A nanobody against lectin BRA-3

The target is lectin BRA-3 from Amphibalanus amphitrite: MTPSLRALLVTLSLAVSVSSESCPSGWVAFRDSCYYRSTYTIEWETANEICAAIQPAARQPSVHDLVTDAFIAETLLGGDRAWLGLSRVDGVWSWSDGSADDWHYWYCDQPGATGDACVITNYAGTGKWATYRCDDPHYFVCQVHAANVTATAV

The starting nanobody, numbered sequentially along its chain: EVQLVESGGGLVQAGDSLRLSCTASGRTGGISLTAWFRQAPGKEREFVSVIILKTGSPDYADSVRGRFSISADSAKNTVYLQMNSLKPEDTAVYYCAVRIKRRGSSRRARRGKFHWGQGTQVTVSS

This is the structural model for those sequences.
Amino acid sequence: MTPSLRALLVTLSLAVSVSSESCPSGWVAFRDSCYYRSTYTIEWETANEICAAIQPAARQPSVHDLVTDAFIAETLLGGDRAWLGLSRVDGVWSWSDGSADDWHYWYCDQPGATGDACVITNYAGTGKWATYRCDDPHYFVCQVHAANVTATAV
Amino acid sequence: EVQLVESGGGLVQAGDSLRLSCTASGRTGGISLTAWFRQAPGKEREFVSVIILKTGSPDYADSVRGRFSISADSAKNTVYLQMNSLKPEDTAVYYCAVRIKRRGSSRRARRGKFHWGQGTQVTVSS
């Protein structure tokens, strides 16, 4: 049995990740960032605020390529549905970290109807995205660039 | 508006226990979670623990997991942080914070924010 292309790409990216001595305890290093996954479900806005309360520069994650999508969906989440940092407010899509809206991985027939919405990954277990009501409870992920981690030194 | 009072701080020796309390009063409707943060001198404020009040679900920073536990008494509008096996590294001012959902016609207008207490000092001597 050969691993999937997504699994292979994630494995190769982990092999080239820089030393992550700067990631907080319990966060997972990937490329230039540190990632945290929740063990509880909560609405989208609260999840983003918890990220920032845990690490001041942390936000719900942005995703700009397939390798990062596969890491979050498969390696970090193990197929569980969770919030991404993408939302639509007053017809405008934006990432919580302010990065460019330049790449999407929508499930078929997504995104849904007009109006405000928030985005989950792993819709139907696929690593693909769907819109949900922002006040629905889901697991969530936090991302912080490793250079921006607030140290907890002695 | 909501008012938060932390209590239970003090000076203890390494290995001792303390229980912090955070009591909310005033406009307490809409509180969805309570979190504890701490700040040691010269350091950034760091997360300690959170409890989701609707479900009672807790989470902890790894530095305190297994030693601290968070619980809520909704009848008293009070959240507790039980701190066991205290270490000198736990010395800090401990702050409670609550998130209150706000009403509005759009999601931006309904953005919640944390409201913070004034803090309580915990000092752990070796």

Every structure and every effect on binding described here is a computed prediction, not a measurement.

Step 1. Predicted binding after the nanobody mutations Leu33→Tyr and Phe114→Tyr is worse than that of the starting design, which serves as the template. In the template, Leu33 of CDR1 rests against target Ile50, and Phe114 of CDR3 lies on target Glu49 and Ala53, all helical residues. The variant has no reliably modelled pose, so its contacts are unknown. Added bulk and hydroxyl groups may fit poorly on this largely nonpolar patch, but neither mutation can be blamed separately. The template is kept.

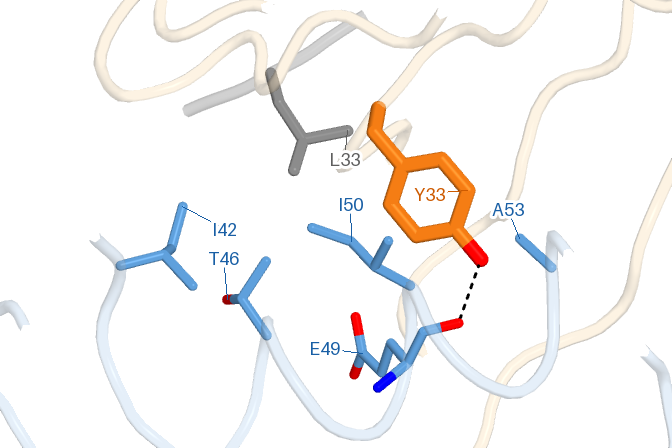
Binder Leu33→Tyr, with the old side chain in gray, the new one in orange, and target residues including Thr46, Ile50 and Ala53 in blue. Only one of the repeated predictions is pictured each time, with dashes for its possible hydrogen bonds; the text counts only contacts that most of the models share.

Step 2. The paired Asp59→Trp and Phe114→Lys mutations reduce predicted affinity for the target. Binder Asp59, in CDR2, originally sits against target Tyr40. A tryptophan could in principle stack there, but the variant cannot be placed on the target with confidence. The indole may be too large, or the flexible, charged lysine may be a poor substitute for a ring lying on target Glu49 and Ala53. Both mutations are dropped.

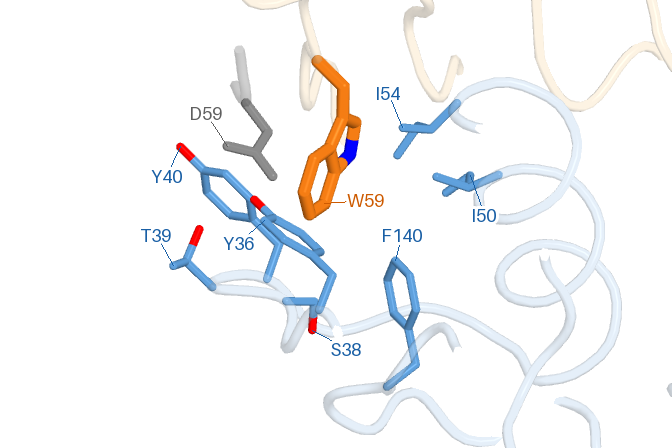
Binder Asp59→Trp, with target residues including Thr39, Tyr40 and Ile54.

Step 3. Introducing Arg99→Ser into the binder roughly keeps its predicted affinity. This CDR3 arginine forms salt bridges with target Glu43 and Glu49 and a hydrogen bond to Thr46, whereas serine offers only a hydrogen bond to Glu49. The pose shifts: binder Phe37 gains target Ile50 and binder Arg45 bonds to the backbone of target Ala53, while binder Phe47 and Arg107 leave target Ile54 and Cys134, respectively. The new contacts may compensate for the lost ones. With no net gain, the template retains arginine.

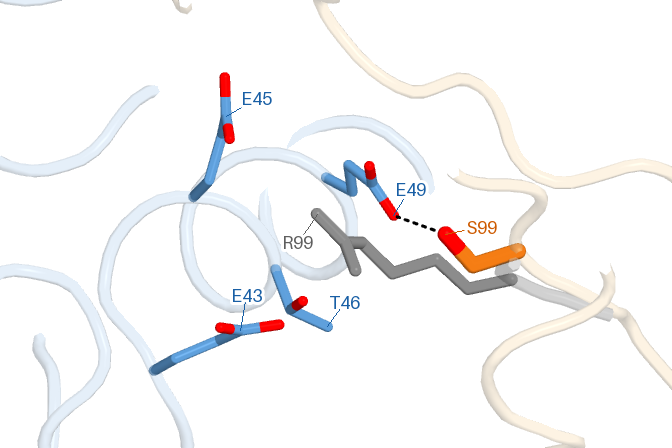
Binder Arg99→Ser, with target Glu43, Glu45, Thr46 and Glu49.

Step 4. When Leu33→Phe and Arg99→Thr are introduced into the binder, the complex is predicted to be weaker. The mutations put a ring in place of the leucine touching target Ile50 and remove the charge paired with target Glu43 and Glu49. No dependable pose emerges. Since a small hydroxyl side chain is tolerated at position 99 in step 3, suspicion leans toward Phe33, although branched threonine need not behave like serine. The template stands.

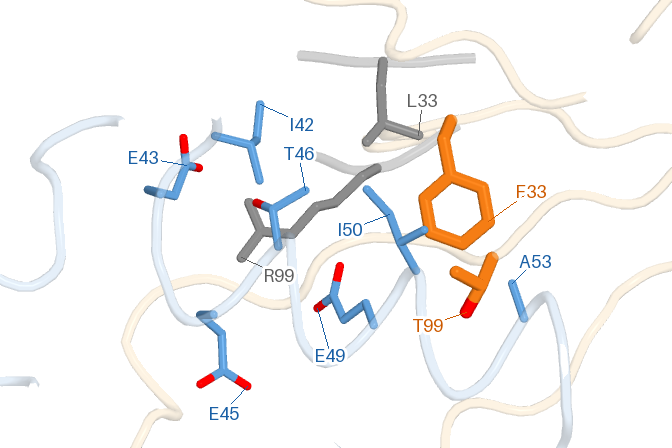
Binder Leu33→Phe and Arg99→Thr, with target residues including Glu43, Thr46, Glu49 and Ile50.

Step 5. Leu33→Glu and Arg107→Tyr on the binder bring predicted binding down relative to the template. Arg107, in CDR3, lies against target Trp44 and Cys134, pairs with Glu45 and hydrogen-bonds to Ser87. Tyrosine cannot supply that charge, and glutamate at binder position 33 would bring an acid toward an already acidic helix. Either could account for the loss, but the variant's pose is too uncertain to say, and neither is kept.

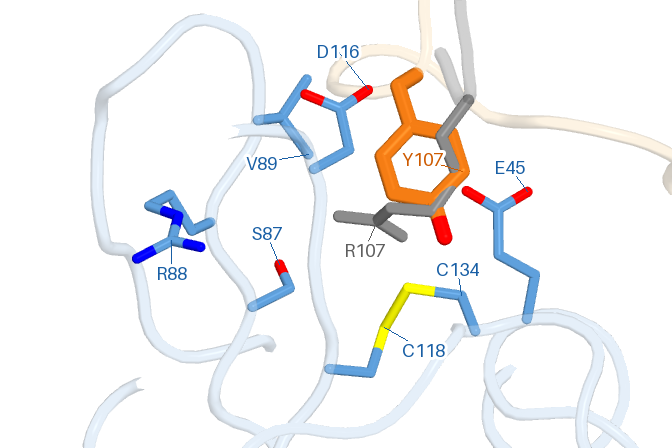
Binder Arg107→Tyr, with target residues including Glu45, Ser87 and Cys134.

Step 6. The prediction for Ser57→Val with Ser106→Asn places the variant about level with the template. Binder Ser57, in CDR2, only grazes target Tyr40, and valine makes no lasting contact. In CDR3, Ser106 has no regular partner, and asparagine merely brushes target Val89 and Asp90. Trading one marginal contact for another is consistent with so little change, and the template stays as it is.

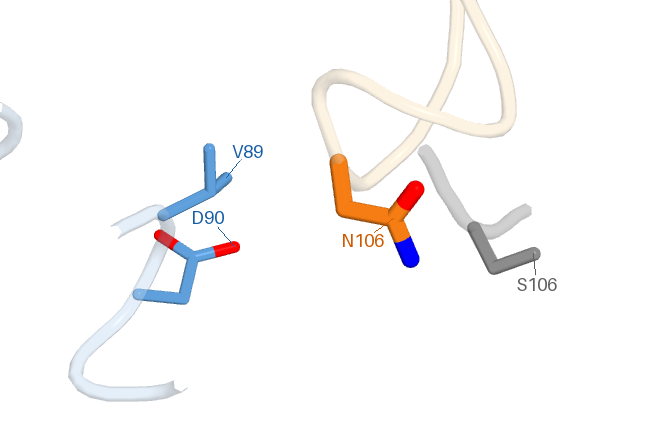
Binder Ser106→Asn, with the old binder laid onto the new pose beside target Val89 and Asp90.

Step 7. Predicted binding after Lys101→Gly and Lys113→Leu, both in the binder's CDR3, is on par with that of the template. Glycine gives up the salt bridge from Lys101 to target Glu43, while position 113 skims target Glu49 with either side chain. Elsewhere, binder Glu44 gains a hydrogen bond to target Gln55, and binder Arg107 loses touch with target Cys134. The Lys101 bridge thus seems dispensable or readily offset here. Neither mutation is carried forward.

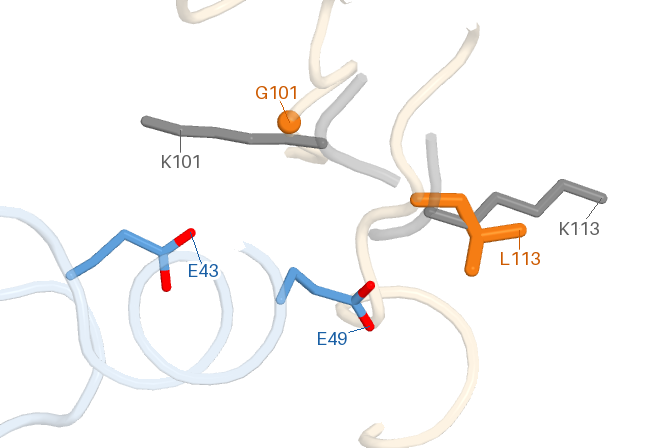
Binder Lys113→Leu and Lys101→Gly, with target Glu43 and Glu49.

Step 8. The Arg111→Ser mutation enhances predicted affinity for the target. This binder CDR3 position lies at the fringe of the interface, where arginine makes faint contact with target Glu45 and serine equally faint contact with Glu49. The gain belongs to this single mutation, yet the contacts do not explain it. Possibly a short side chain lets the arginine-rich loop settle more easily. The Ser111 variant becomes the template.

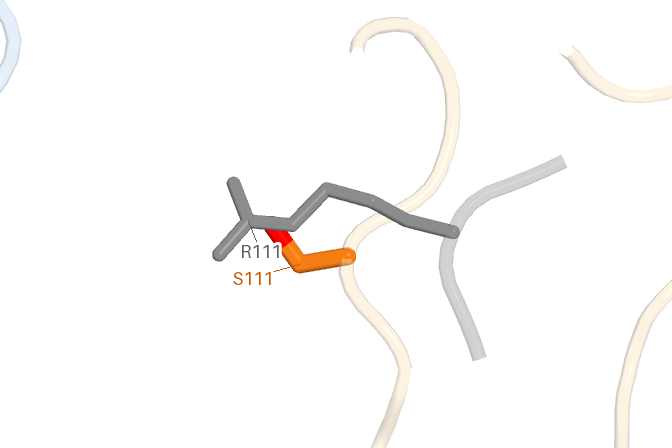
Binder Arg111→Ser, with the old binder laid onto the new pose and no target residue near enough to draw.

Step 9. Introducing Ser106→Leu into the binder leaves its expected affinity about the same. Where serine has no stable contact, leucine reaches target Asp116 and Cys134. However, the neighbouring binder residue, Arg107, loses both its contact with target Trp44 and its salt bridge to Glu45. What the larger nonpolar side chain gains may therefore be paid for next door. The template keeps Ser106.

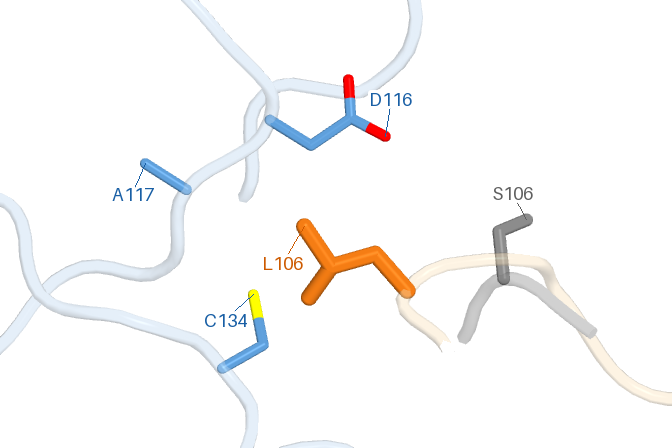
Binder Ser106→Leu, with the old binder laid onto the new pose beside target Asp116, Ala117 and Cys134.

Step 10. When Ile52→Ala and Asp59→Gln are introduced into the binder's CDR2, the modelled complex is tighter. In the template, Ile52 scarcely meets target Ile42, and Asp59 only brushes Tyr40 and Thr41. Alanine makes no steady contact, but glutamine lies against target Tyr40 and hydrogen-bonds to the Thr41 backbone, as a longer, neutral amide is well suited to do. Binder Glu44 also gains target Pro24 and binder Ser111 bonds to target Glu45, while binder Arg107 leaves target Trp44. Glutamine is the more visible contributor, though this step does not separate the mutations. Both enter the template.

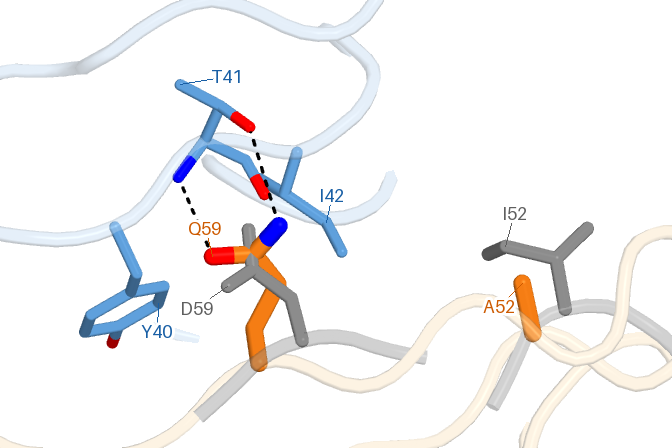
Binder Asp59→Gln and Ile52→Ala, with target Tyr40, Thr41 and Ile42.

Step 11. With Arg99→His and Arg108→Asn on the binder, predicted binding is down against the template. There, Arg99 forms salt bridges with target Glu43 and Glu45 and bonds to Thr46, while Arg108, also in CDR3, touches target Val89 and bonds to Ser94. The variant adopts a different pose, with His99 resting on target Thr46 and Glu49 and Asn108 just reaching Val89. The lost polar contacts apparently go uncompensated, although each mutation's share is unknown. Both arginines stay.

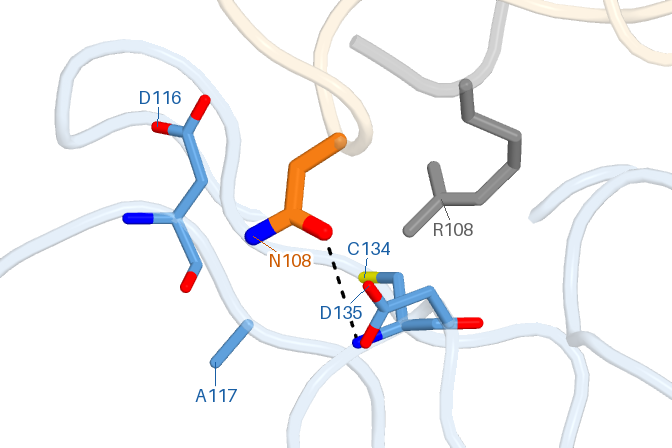
Binder Arg108→Asn, with the old binder laid onto the new pose beside target Asp116, Ala117, Cys134 and Asp135.

Step 12. The prediction for Lys54→Arg with Gly112→Ser places the variant far above the template. Binder position 54, in CDR2, has no persistent target contact with either side chain. In CDR3, Gly112 hardly reaches target Glu49, whereas Ser112 sits against Glu45, and the hydrogen bond from binder Ser111 to that glutamate disappears. Serine may both add contact and restrain a loop that glycine leaves flexible. These modest changes do not fully explain so large a gain, and an indirect role for Arg54 cannot be excluded. Both mutations join the template.

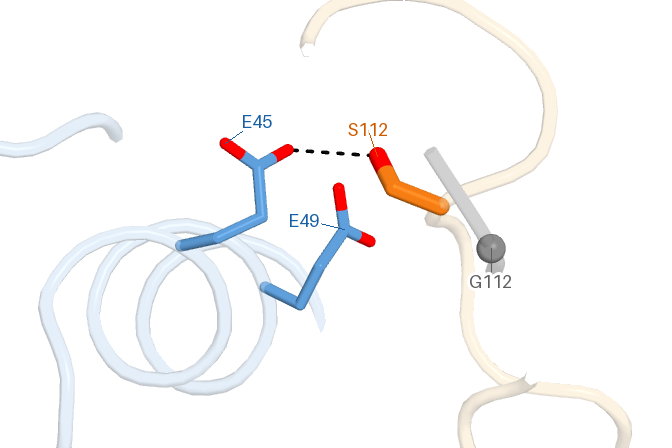
Binder Gly112→Ser, with target Glu45 and Glu49.

Step 13. Predicted binding after Gln59→Asp, which restores the binder's original residue, is far worse than that of the template. Aspartate still touches target Tyr40 and bonds to the Thr41 backbone, so the local contacts do not explain the fall. The pose shifts, however: binder Leu33 and Arg99 no longer press on target Thr46, and binder Phe47 leaves target Ile50. The shorter, charged side chain may hold its partners only at the expense of the fit along the helix. This single mutation isolates the value of Gln59 in the present template, which retains it.

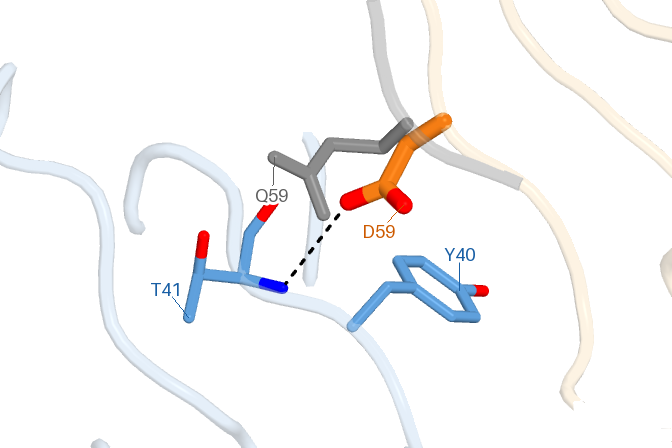
Binder Gln59→Asp, with target Tyr40 and Thr41.

Step 14. The Arg99→His and Ser106→Leu mutations greatly reduce predicted affinity. Binder Arg99 pairs with target Glu43, bonds to Thr46 and lies along Glu45, Thr46 and Glu49; histidine keeps only a glancing contact with Thr46. Binder position 106 loses its slight touch on target Asp90. Hydrogen bonds also vanish from binder Gln59 to target Thr41, and from binder Asp62 and Arg65 to target Thr39. Because Leu106 is neutral on an earlier template, the shorter and mostly uncharged histidine is the likelier cause. The template is unchanged.

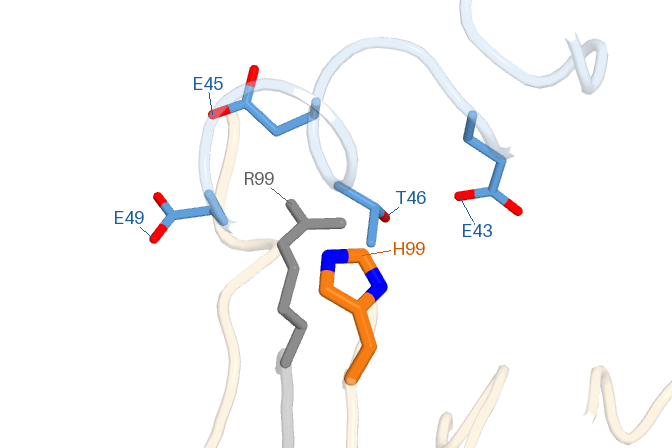
Binder Arg99→His, with target Glu43, Glu45, Thr46 and Glu49.

Step 15. Introducing Leu33→Tyr and Arg99→Lys into the binder sharply lowers its computed affinity. Tyr33 meets target Glu43, whereas leucine rests on Thr46. Lys99 keeps the positive charge but loses the bridge to target Glu43 and only skims Glu45, Thr46 and Glu49. Charge alone may not replace the reach and hydrogen bonding of arginine, or the tyrosine may obstruct access to Glu43. Neither mutation is adopted.

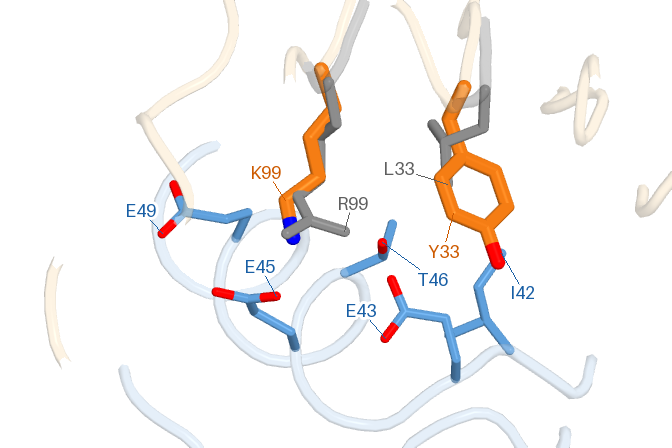
Binder Arg99→Lys and Leu33→Tyr, with target Ile42, Glu43, Glu45, Thr46 and Glu49.

Step 16. When Arg99→Tyr and Phe114→Lys are introduced into the binder, the complex is predicted to be much weaker. The pair removes both the charge that engages target Glu43 and the ring that covers target Glu49 and Ile50. No trustworthy pose is available, so it remains an inference that the binder loses two adjacent holds on the helix. The template keeps both residues.

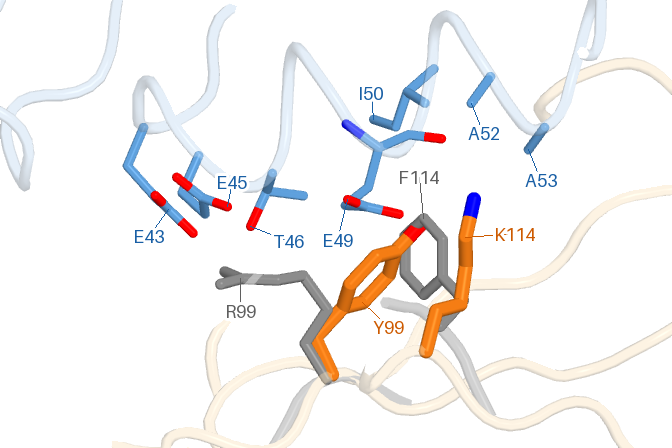
Binder Arg99→Tyr and Phe114→Lys, with the variant laid onto the earlier design's pose beside target residues including Glu43, Thr46, Glu49 and Ile50.

Step 17. Ser112→Arg and Phe114→Tyr on the binder take predicted binding far below that of the template. Ser112 fits against target Glu45, and Phe114 against Glu49 and Ile50, but the variant cannot be positioned reliably. Arginine may be too bulky despite its complementary charge, or the tyrosine hydroxyl may be costly to bury, which would also fit step 1. Both mutations are discarded.

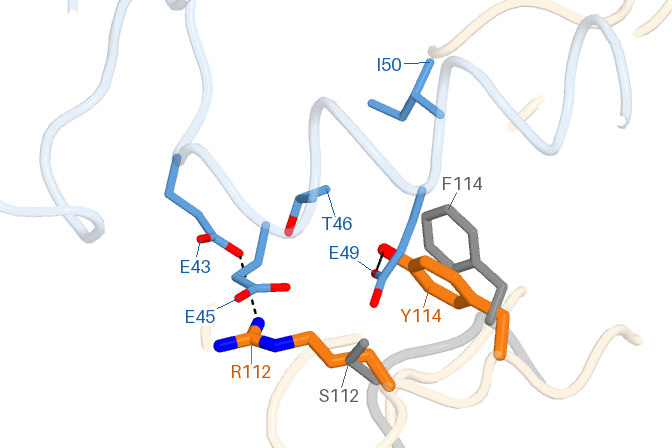
Binder Phe114→Tyr and Ser112→Arg, with target residues including Glu45, Glu49 and Ile50.

The best design overall is the template from step 12, which carries Ile52→Ala, Lys54→Arg, Asp59→Gln, Arg111→Ser and Gly112→Ser. It is predicted to bind far better than the starting nanobody, and its interface is modelled with confidence.

Its sequence is: EVQLVESGGGLVQAGDSLRLSCTASGRTGGISLTAWFRQAPGKEREFVSVIALRTGSPQYADSVRGRFSISADSAKNTVYLQMNSLKPEDTAVYYCAVRIKRRGSSRRARSSKFHWGQGTQVTVSS

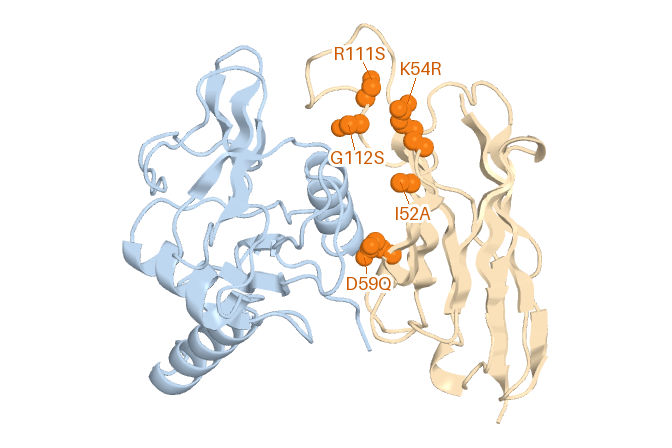
The whole final complex, with the target in pale blue, the binder in pale orange and the side chains that differ from the start as orange spheres.

The predictions favor a binder that covers both the acidic and the nonpolar parts of the target from Glu43 to Ala53. On the acidic side, binder Arg99 pairs with target Glu43 and bonds to Thr46, binder Arg108 pairs with target Glu45, and binder Lys101 reaches beyond this stretch to target Asp135. The remaining surface takes hydrophobic side chains: binder Leu33 on target Thr46, Phe114 on Glu49 and Ile50, and the framework aromatics Phe37, Phe47 and Trp116 across target Tyr40, Ile50 and Ala53.

Beside the helix, target Thr39 to Thr41 offers hydrogen bonds to binder Gln59, Asp62 and Arg65, with the neutral amide strongly favored over aspartate at position 59. Serine is favored over arginine at binder position 111, and serine at 112 is favored in company with Arg54.

The predictions argue against adding positive charge simply because the target site is acidic. They also disfavor every variant with an aromatic or acidic residue at binder position 33, or tyrosine or lysine at 114, although each is tested only alongside another mutation. Arginine is the safest choice at binder position 99: serine is tolerated in the starting design with a shifted pose, but every paired mutation that replaces the arginine lowers predicted binding.